# Designing a minibinder for a bacterial HTH cro/C1-type domain-containing protein

The target is a bacterial HTH cro/C1-type domain-containing protein.

Target sequence: MKNKSVNLDTILSKELKNDGFRLAFDEHRFYLQIARLVSDLRARTGLSQVELAKKAGVSQPMIARLEKGDSRRTPTFDTIFRLLKVLGYTMSIHVQKEKRKIAA

Starting binder: HPLTPEERADQRRTIRELSQVIAEMAADPDLTPDEREVLSFLRFFRANVRSAKVLPSVDSVLSLAEALRQQRAARKQ

Here is the predicted structure of the unmutated complex.
């Protein structure tokens, strides 16, 4: 149980009940996850953003924007796939049904 | 139709208010993971507030921004 005082988690939970807010927040969270994944894997391989861009055939500014995670322009799946292959990784996709808490 | 003068003024105020909170929070290296995620969302929203795309209510986002500020302030006391 969260503290009764107003806090971030309480306000966020309230706003996430709004479908429009939830969609926007979840979309951003998804791309932030992609941004962190690419950044972490690049760091593991020891490549700079410039080196990754050269190997993947994309521009360095695109890598920088992707890793920042706060841009409206997101990379295509093709771009993400190429980046991961250059980094030595294979991407697989799985999905699950979104769960909602049922009000008592 | 382009934004009315009142709507444009509201947009500028929203950007100013978000920017203040964003700057305060970005300066703190000790944000919790949840606080960092909300900060990231505020940056995303600010970058898109001028867009023609449908965005969540400004009031909802400003409420979240204020909650972020208050939680950090309480933690630092």
């Amino acid at each position: 149980m969260k503290n009764k005082s107003v806090n971030l988690d309480t306000i966020l939970s309230k706003e996430l009940k709004n479908d429009g807010f939830r969609l926007a927040f979840d979309e951003h969270r998804f791309y932030l996850q992609i941004a962190r994944l690419v950044s972490d894997l690049r760091a593991r391989t020891g490549l700079s953003q410039v080196e990754l861009a050269k190997k993947a055939g994309v521009s360095q500014p695109m890598i920088a924007r992707l890793e920042k995670g706060d841009s409206r322009r997101t990379p295509t799946f093709d771009t993400i796939f190429r980046l991961l292959k250059v980094l030595g990784y294979t991407m697989s996709i799985h999905v699950q049904k979104e769960k909602r808490k049922i009000a008592a | 139709h382009p934004l009315t003068p009142e709507e444009r003024a509201d947009q500028r105020r929203t950007i100013r208010e978000l920017s203040q909170v964003i700057a305060e929070m970005a300066a703190d290296p000790d944000l919790t993971p949840d606080e960092r995620e909300v900060l990231s969302f505020l940056r995303f929203f600010r970058a898109n507030v001028r867009s023609a795309k449908v965005l969540p209510s400004v009031d909802s986002v400003l409420s979240l921004a204020e909650a972020l500020r208050q939680q950090r302030a309480a933690r630092k006391q």

All structures and binding outcomes here are computed predictions, with no laboratory measurements behind them.

## 1. What do S40L, F41W and L68V do?

In the starting binder, our first template, S40 hydrogen-bonds to target H28, F41 sits against target F21, A24, F25 and H28, and L68 touches target L8.

The mutations are predicted to impair binding, so the template stays. The binder docks differently: L40 meets target L32 and K68, W41 trades target F21 and A24 for L8, R29 and L32, and V68 leaves target L8. Tryptophan may be too large for the phenylalanine's site.

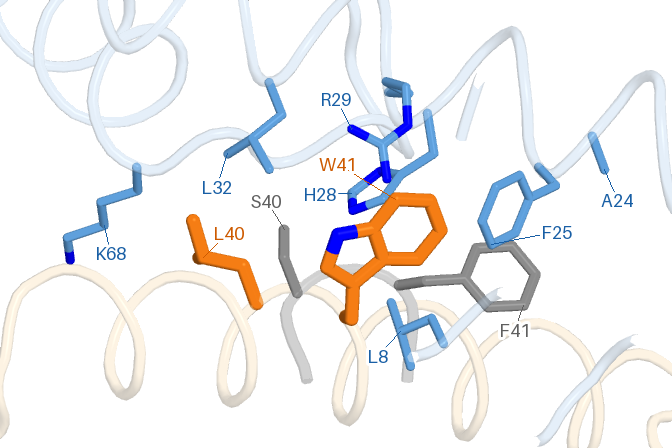
F41W and S40L near target F25, H28 and L32, with old side chains gray, new ones orange and target residues blue. In every panel, a dashed line is a polar contact in that particular model; a bond that most other predictions lack is treated as absent in the text.

## 2. How do E37P, F41M, A67D and L68D fare?

Alongside the F41 and L68 contacts, binder E37 touches target F25 and forms a salt bridge with R29, while binder A67 meets target I11.

The predicted effect is strongly negative, and no reliable complex emerges. Proline probably disturbs helix 2, and the aspartates bring charge to a hydrophobic patch.

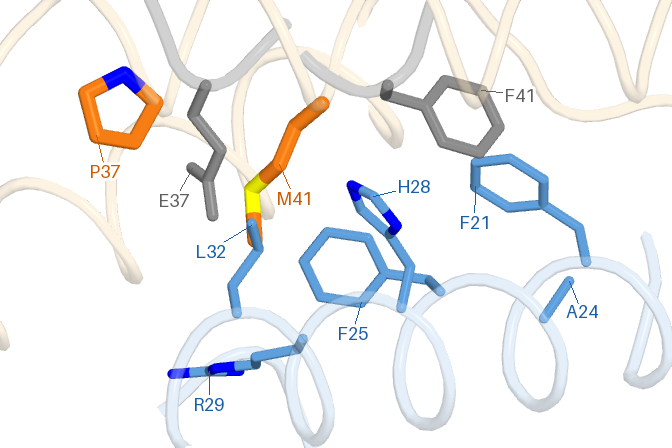
F41M and E37P beside target F21, F25, H28 and R29.

## 3. What happens with A9R and F44W?

Binder A9, in helix 1, has no lasting target contact. F44, in helix 2, rests on target H28.

This pair outperforms the template in silico and is carried forward. W44 keeps target H28 and adds A24 and D70, while binder S40 gains target L32. R9 makes no steady contact, so the broader tryptophan ring is the likelier contributor, though the mutations are not tested separately.

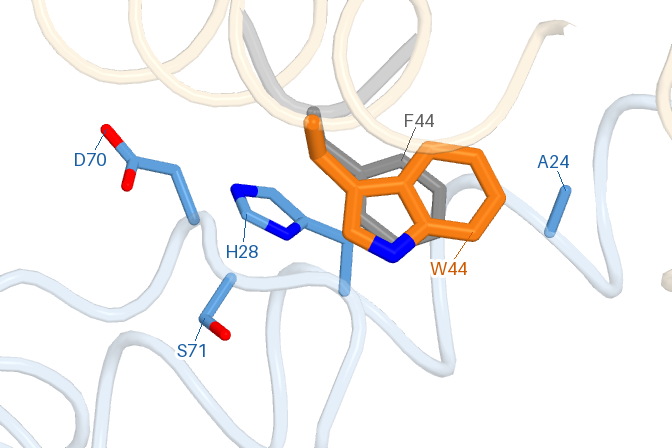
F44W among target A24, H28, D70 and S71.

## 4. Do F41H, S51D, K53H and L64I matter?

Binder F41 occupies its aromatic site, S51 and K53 graze the target loop around R72, and L64 touches target L12.

Predicted binding is about unchanged, and the template is retained. In a shifted pose, H41 touches target L8 and F25 and hydrogen-bonds to H28, while I64 meets target L8 and I11. D51 and H53 make little contact. Binder F45 gains target L12 and F21, perhaps offsetting the loss of binder E37's salt bridge.

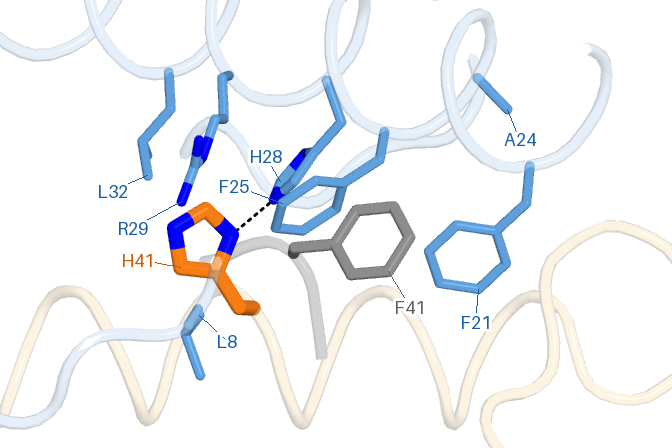
F41H with target L8, F21, F25 and H28.

## 5. What comes of D34E, E37S, Q70A and A74L?

Of these binder residues, only E37 is well engaged, with target F25 and R29. D34 skims target L8, Q70 skims target V6, and A74 has no steady partner.

The variant is expected to be a weaker binder. S37 cannot form the salt bridge, and E34 reaches target L8 but lies near the like-charged D9. Since A70 and L74 hardly engage, poorer electrostatics is a plausible cause.

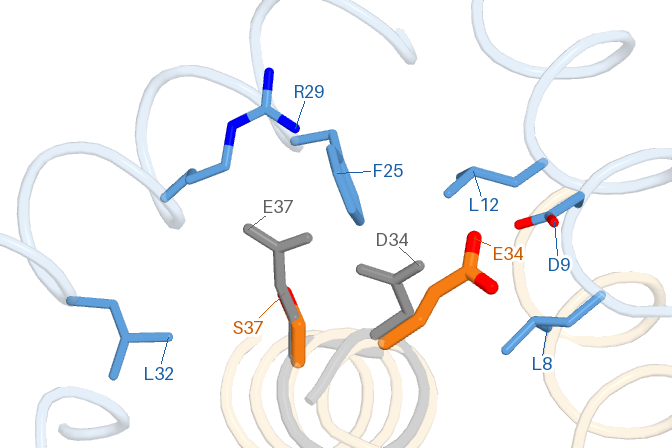
E37S and D34E near target L8, D9, F25 and R29.

## 6. What is the effect of M25V, L55R, S57A and S60G?

Binder S60, in the loop before helix 3, hydrogen-bonds to target E15 and touches F21. The others lack steady contacts.

These mutations are expected to help, and all enter the template. G60 gives up the hydrogen bond, but binder A57 and V61 now lie against target F21, and binder W44 and K53 engage target E27, the latter through a salt bridge. V25 and R55 remain unengaged. A more flexible, less polar loop may settle better around target F21.

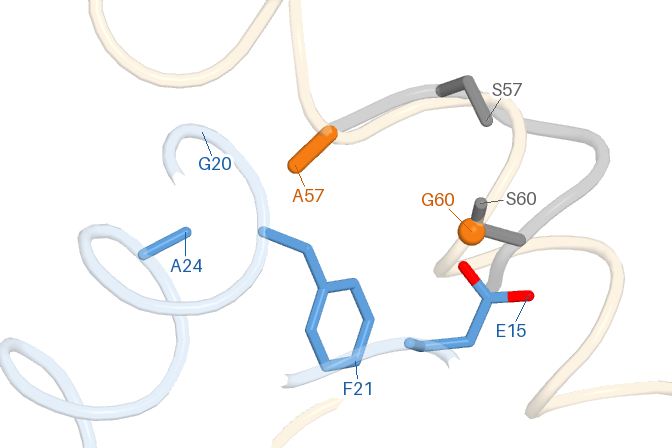
S60G and S57A beside target E15 and F21.

## 7. Where do E37I, F41P and V61R lead?

Binder E37 pairs with target R29, F41 fills the site between target F21 and H28, and V61 covers target F21.

The variant underperforms badly in silico, with no dependable docking arrangement. Proline removes the aromatic ring and likely distorts helix 2, while the other mutations remove a charge partner and put charge at a nonpolar contact.

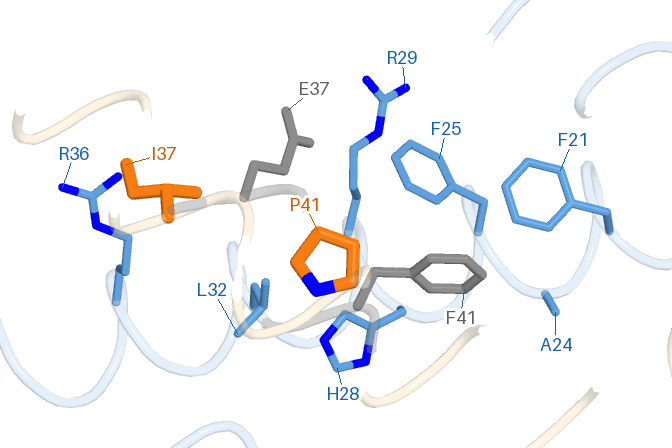
F41P and E37I with target F21, F25, H28 and R29.

## 8. How does the binder respond to W44F and A67K?

Binder W44 spans target A24, E27, H28 and D70, and A67 sits against target I11.

The predicted effect is negative. F44 loses target A24, while K67 stretches across target V6, L8 and I11. This fits step 3's suggestion that the larger ring is useful, although lysine's charge near hydrophobic residues could also be responsible.

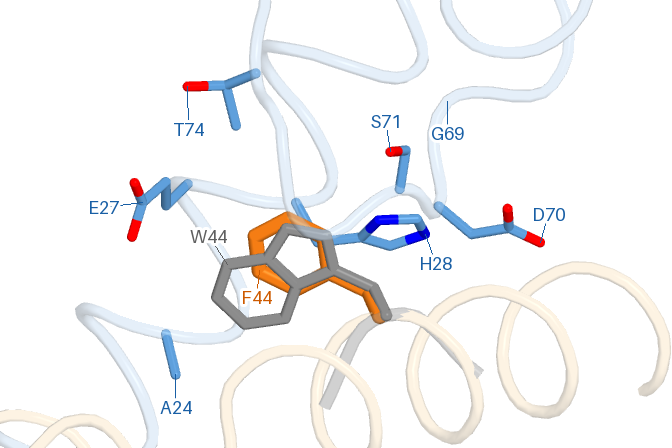
W44F amid target A24, E27, H28 and D70.

## 9. What changes with F41S, N48Q and V61I?

Binder F41 contacts target F21, A24, F25 and H28. N48 leans on target R72, and V61 on target F21.

A much weaker binder is expected. S41 only brushes target F25 and H28, Q48 loses target R72, and I61 keeps target F21. Binder W44 finds new partners in target Y31 and T74, but these apparently cannot make up for the vacated aromatic site and other losses.

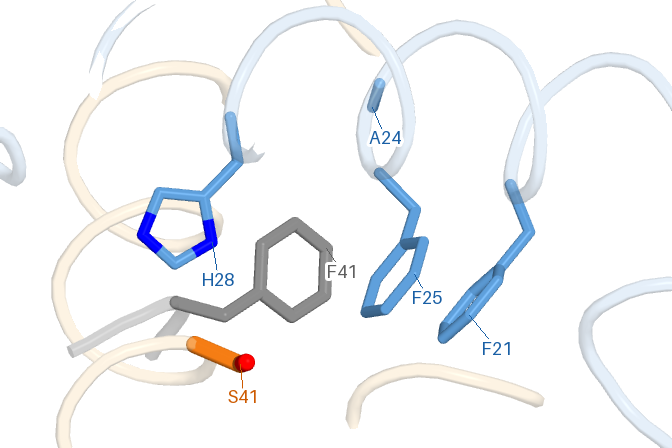
F41S facing target F21, A24, F25 and H28.

## 10. How do S40T, F41M, V61I and A67M play out?

Binder S40 hydrogen-bonds to target H28, next to the site F41 fills. V61 and A67 touch target F21 and I11, respectively.

The set is predicted to impair binding severely. M41 retains target F25 and H28 but misses F21 and A24, and T40 loses the hydrogen bond. I61 loosens, while M67 stays on target I11. Methionine is hydrophobic, but its flexible chain probably substitutes poorly for a flat ring.

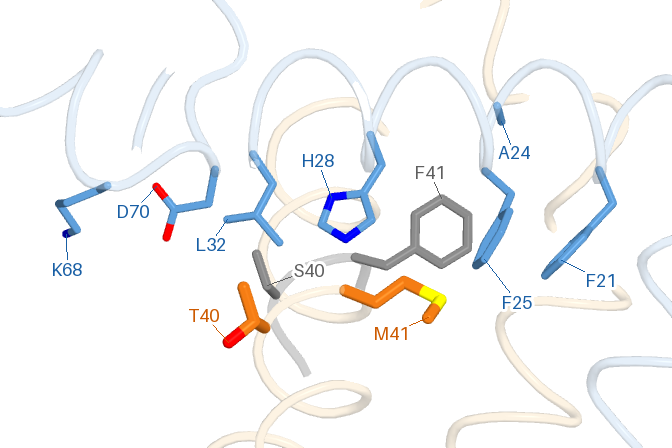
F41M and S40T near target F21, A24, F25 and H28.

## 11. What follows from S40L, A52G and L64V?

Binder S40 bonds to target H28, A52 has no steady contact, and L64 lies against target L8, L12 and F21.

This variant is expected to be a stronger binder and becomes the template. L40 touches target D70, which gains a salt bridge from binder R43, although that arginine also nears the target's positive K68. V64 fits against target L12, E15 and F21. The repacking and new bridge may explain the gain. S40L also appears in step 1, showing how little a combined result says about any single mutation.

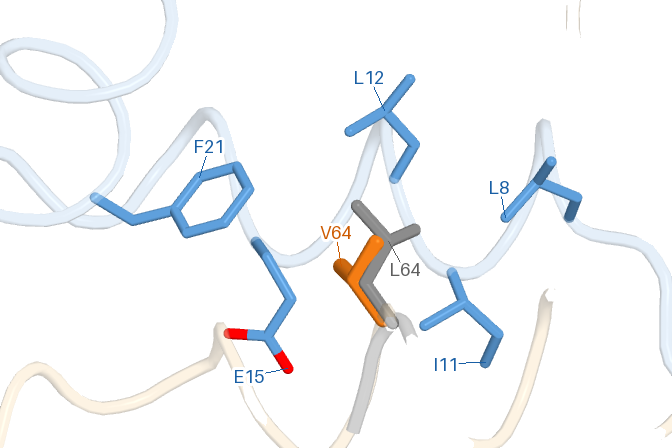
L64V with target L8, L12, E15 and F21.

## 12. What do A47Q and V64W bring?

Binder A47 scarcely reaches target R72, while V64 contacts target L12, E15 and F21.

The pair is expected to hurt considerably. Q47 engages target R72, and W64 spreads over target I11, L12, F21 and F25 and hydrogen-bonds to the L8 backbone. Binder E37 switches its salt bridge from target R29 to R36. The added contacts do not explain the decline, though the bulky ring may strain the fit.

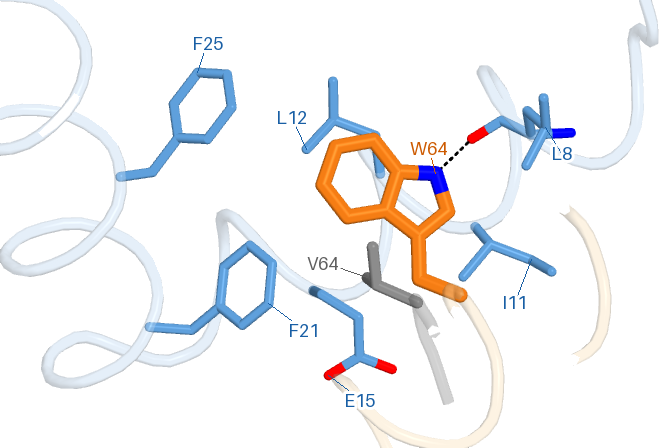
V64W among target L8, I11, L12, F21 and F25.

## 13. How do V38A, F41Q and W44E compare with the template?

Binder V38 touches target L8, and the F41 and W44 rings share target A24 and H28.

They underperform by a wide margin in silico, leaving no trustworthy pose. Replacing both rings with polar groups while shortening V38 likely strips helix 2 of much of its hydrophobic binding surface.

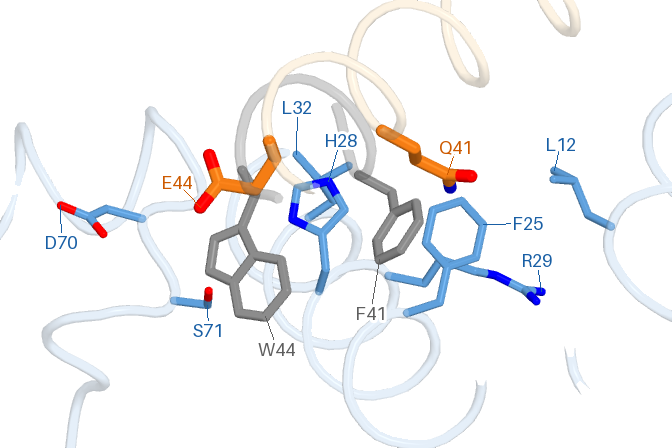
F41Q and W44E near target F25, H28 and D70.

## 14. What results from L40R, W44K and Q71R?

Binder L40 and W44 both contact target D70, with W44 also covering target A24, E27 and H28. Q71 hydrogen-bonds to the backbone of target L8.

The predicted effect is sharply negative, and the binder cannot be placed with confidence. Positive charges might seem suited to target E27 and D70, but they probably cannot replace the packing of leucine and tryptophan.

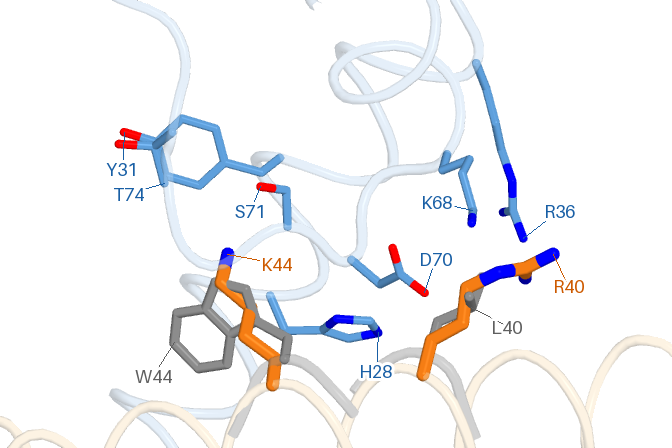
W44K and L40R beside target H28, K68 and D70.

## 15. What about F45I, D59E, V61E and A67E?

Binder F45 touches target A24, V61 touches target F21, and A67 meets target L8 and I11. D59 makes only glancing contacts.

The mutations are predicted to impair binding greatly, and no convincing complex forms. The glutamates at 61 and 67 are the likeliest problem, since burying charge against hydrophobic side chains is costly.

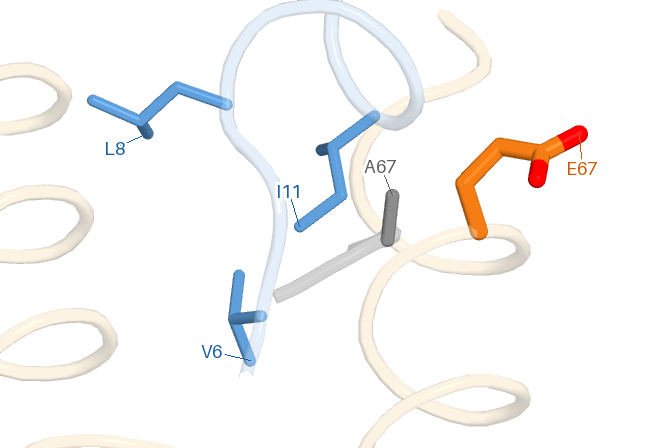
A67E next to target V6, L8 and I11.

## 16. How do F41Q, V64F, A67S and L68Q perform?

Binder F41 and V64 share target F21, while A67 and L68 share target L8.

The expected result is a far weaker binder, docked in a different way. Q41 moves to target L8 and L32, and F64 to target V6, N7 and L8. S67 hydrogen-bonds to the backbone of target K4, and Q68 hardly engages. Added polarity and bulk at 64 probably spoil the original fit.

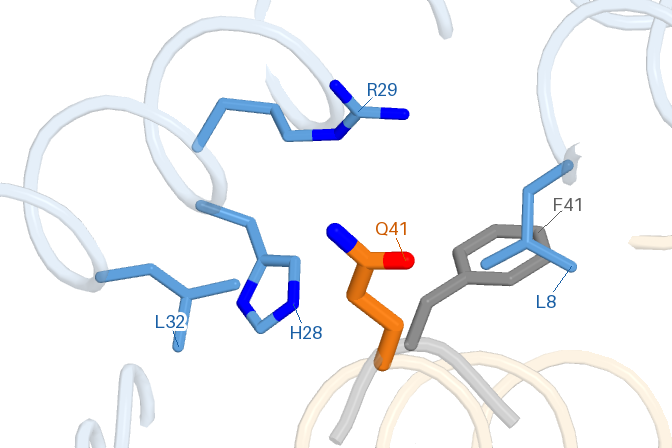
F41Q near target L8, H28, R29 and L32, with the old binder overlaid on the new pose.

## 17. What happens with E35K and Q70M?

Binder E35 just grazes target L8, and Q70 rests on target V6.

This pair is expected to hurt substantially, with no reliable pose. Such modest contacts do not account for the size of the effect. The charge reversal might disturb the start of helix 2, but that is speculation.

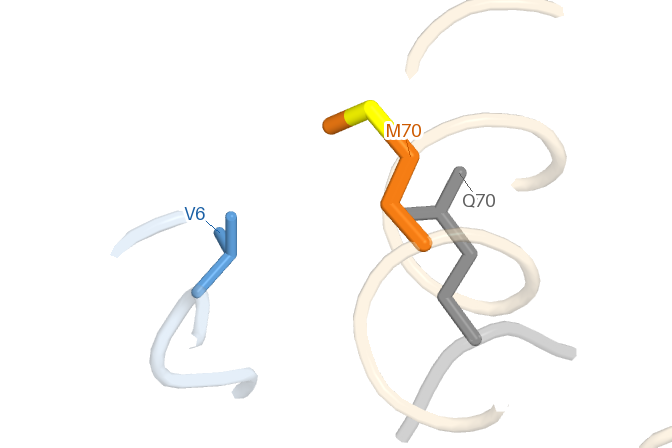
Q70M beside target V6.

## 18. What do L40D, W44E, K53A and G60S do?

Binder L40 touches target D70, and W44 covers target A24, E27, H28 and D70. K53 lightly contacts target E27, as G60 does target E15 and F21.

The variant heavily underperforms in silico. E44 hydrogen-bonds to target H28 and S71, and S60 regains its bond to target E15. However, D40 and A53 make little or no contact, and binder R43 loses its salt bridge to target D70. The new acids may repel that aspartate, and hydrogen bonds seem a poor exchange for the ring.

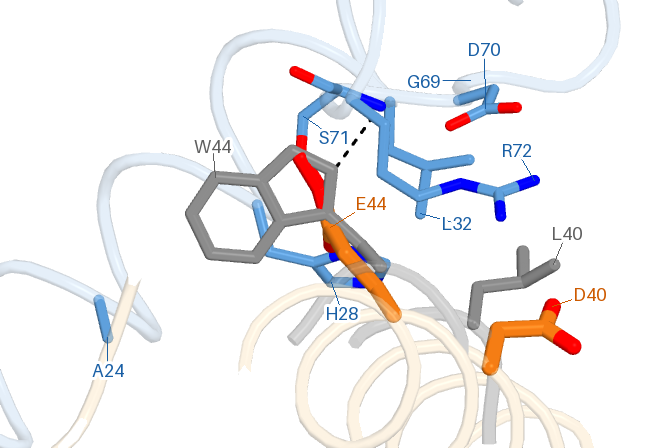
W44E and L40D with target H28, D70 and S71.

## What does this target want from a binder?

The best design comes from step 11 and is predicted to bind far better than the start. It carries A9R, M25V, S40L, F44W, A52G, L55R, S57A, S60G and L64V.

Final binder: HPLTPEERRDQRRTIRELSQVIAEVAADPDLTPDEREVLLFLRWFRANVRSGKVRPAVDGVLSVAEALRQQRAARKQ

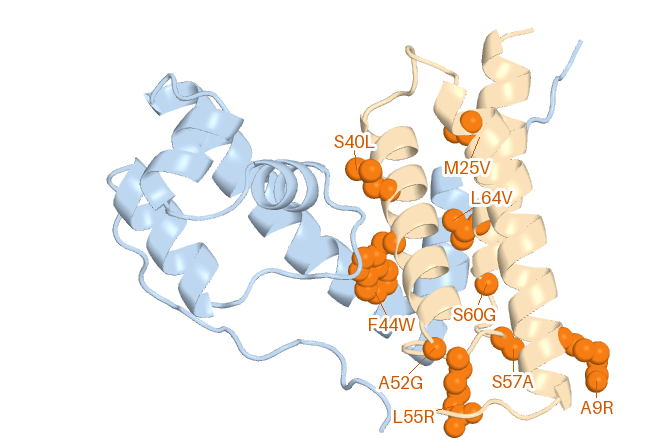
The final complex, with the target pale blue, the binder pale orange and side chains that differ from the start as orange spheres.

The predictions favor an aromatic center on binder helix 2: phenylalanine at 41 against target F21, A24, F25 and H28, and tryptophan at 44 across target A24, E27, H28 and D70. Histidine, another compact ring, is the only replacement at 41 found in a variant that holds level. Around this center, the favored design pairs binder E37 with target R29, and places binder R43 and L40 against target D70.

On helix 3, the predictions favor nonpolar side chains of modest size. Binder V61, V64, A67 and L68 cover the target's L8, I11, L12 and F21, while binder Q71 bonds to the target backbone at L8. Small residues in the preceding loop may ease that fit.

They disfavor proline in helix 2, charge at 40, 44, 61 or 67, large aromatics at 64, and losing the glutamate at 37. Because every step combines mutations, these preferences are inferred from recurring patterns rather than isolated effects.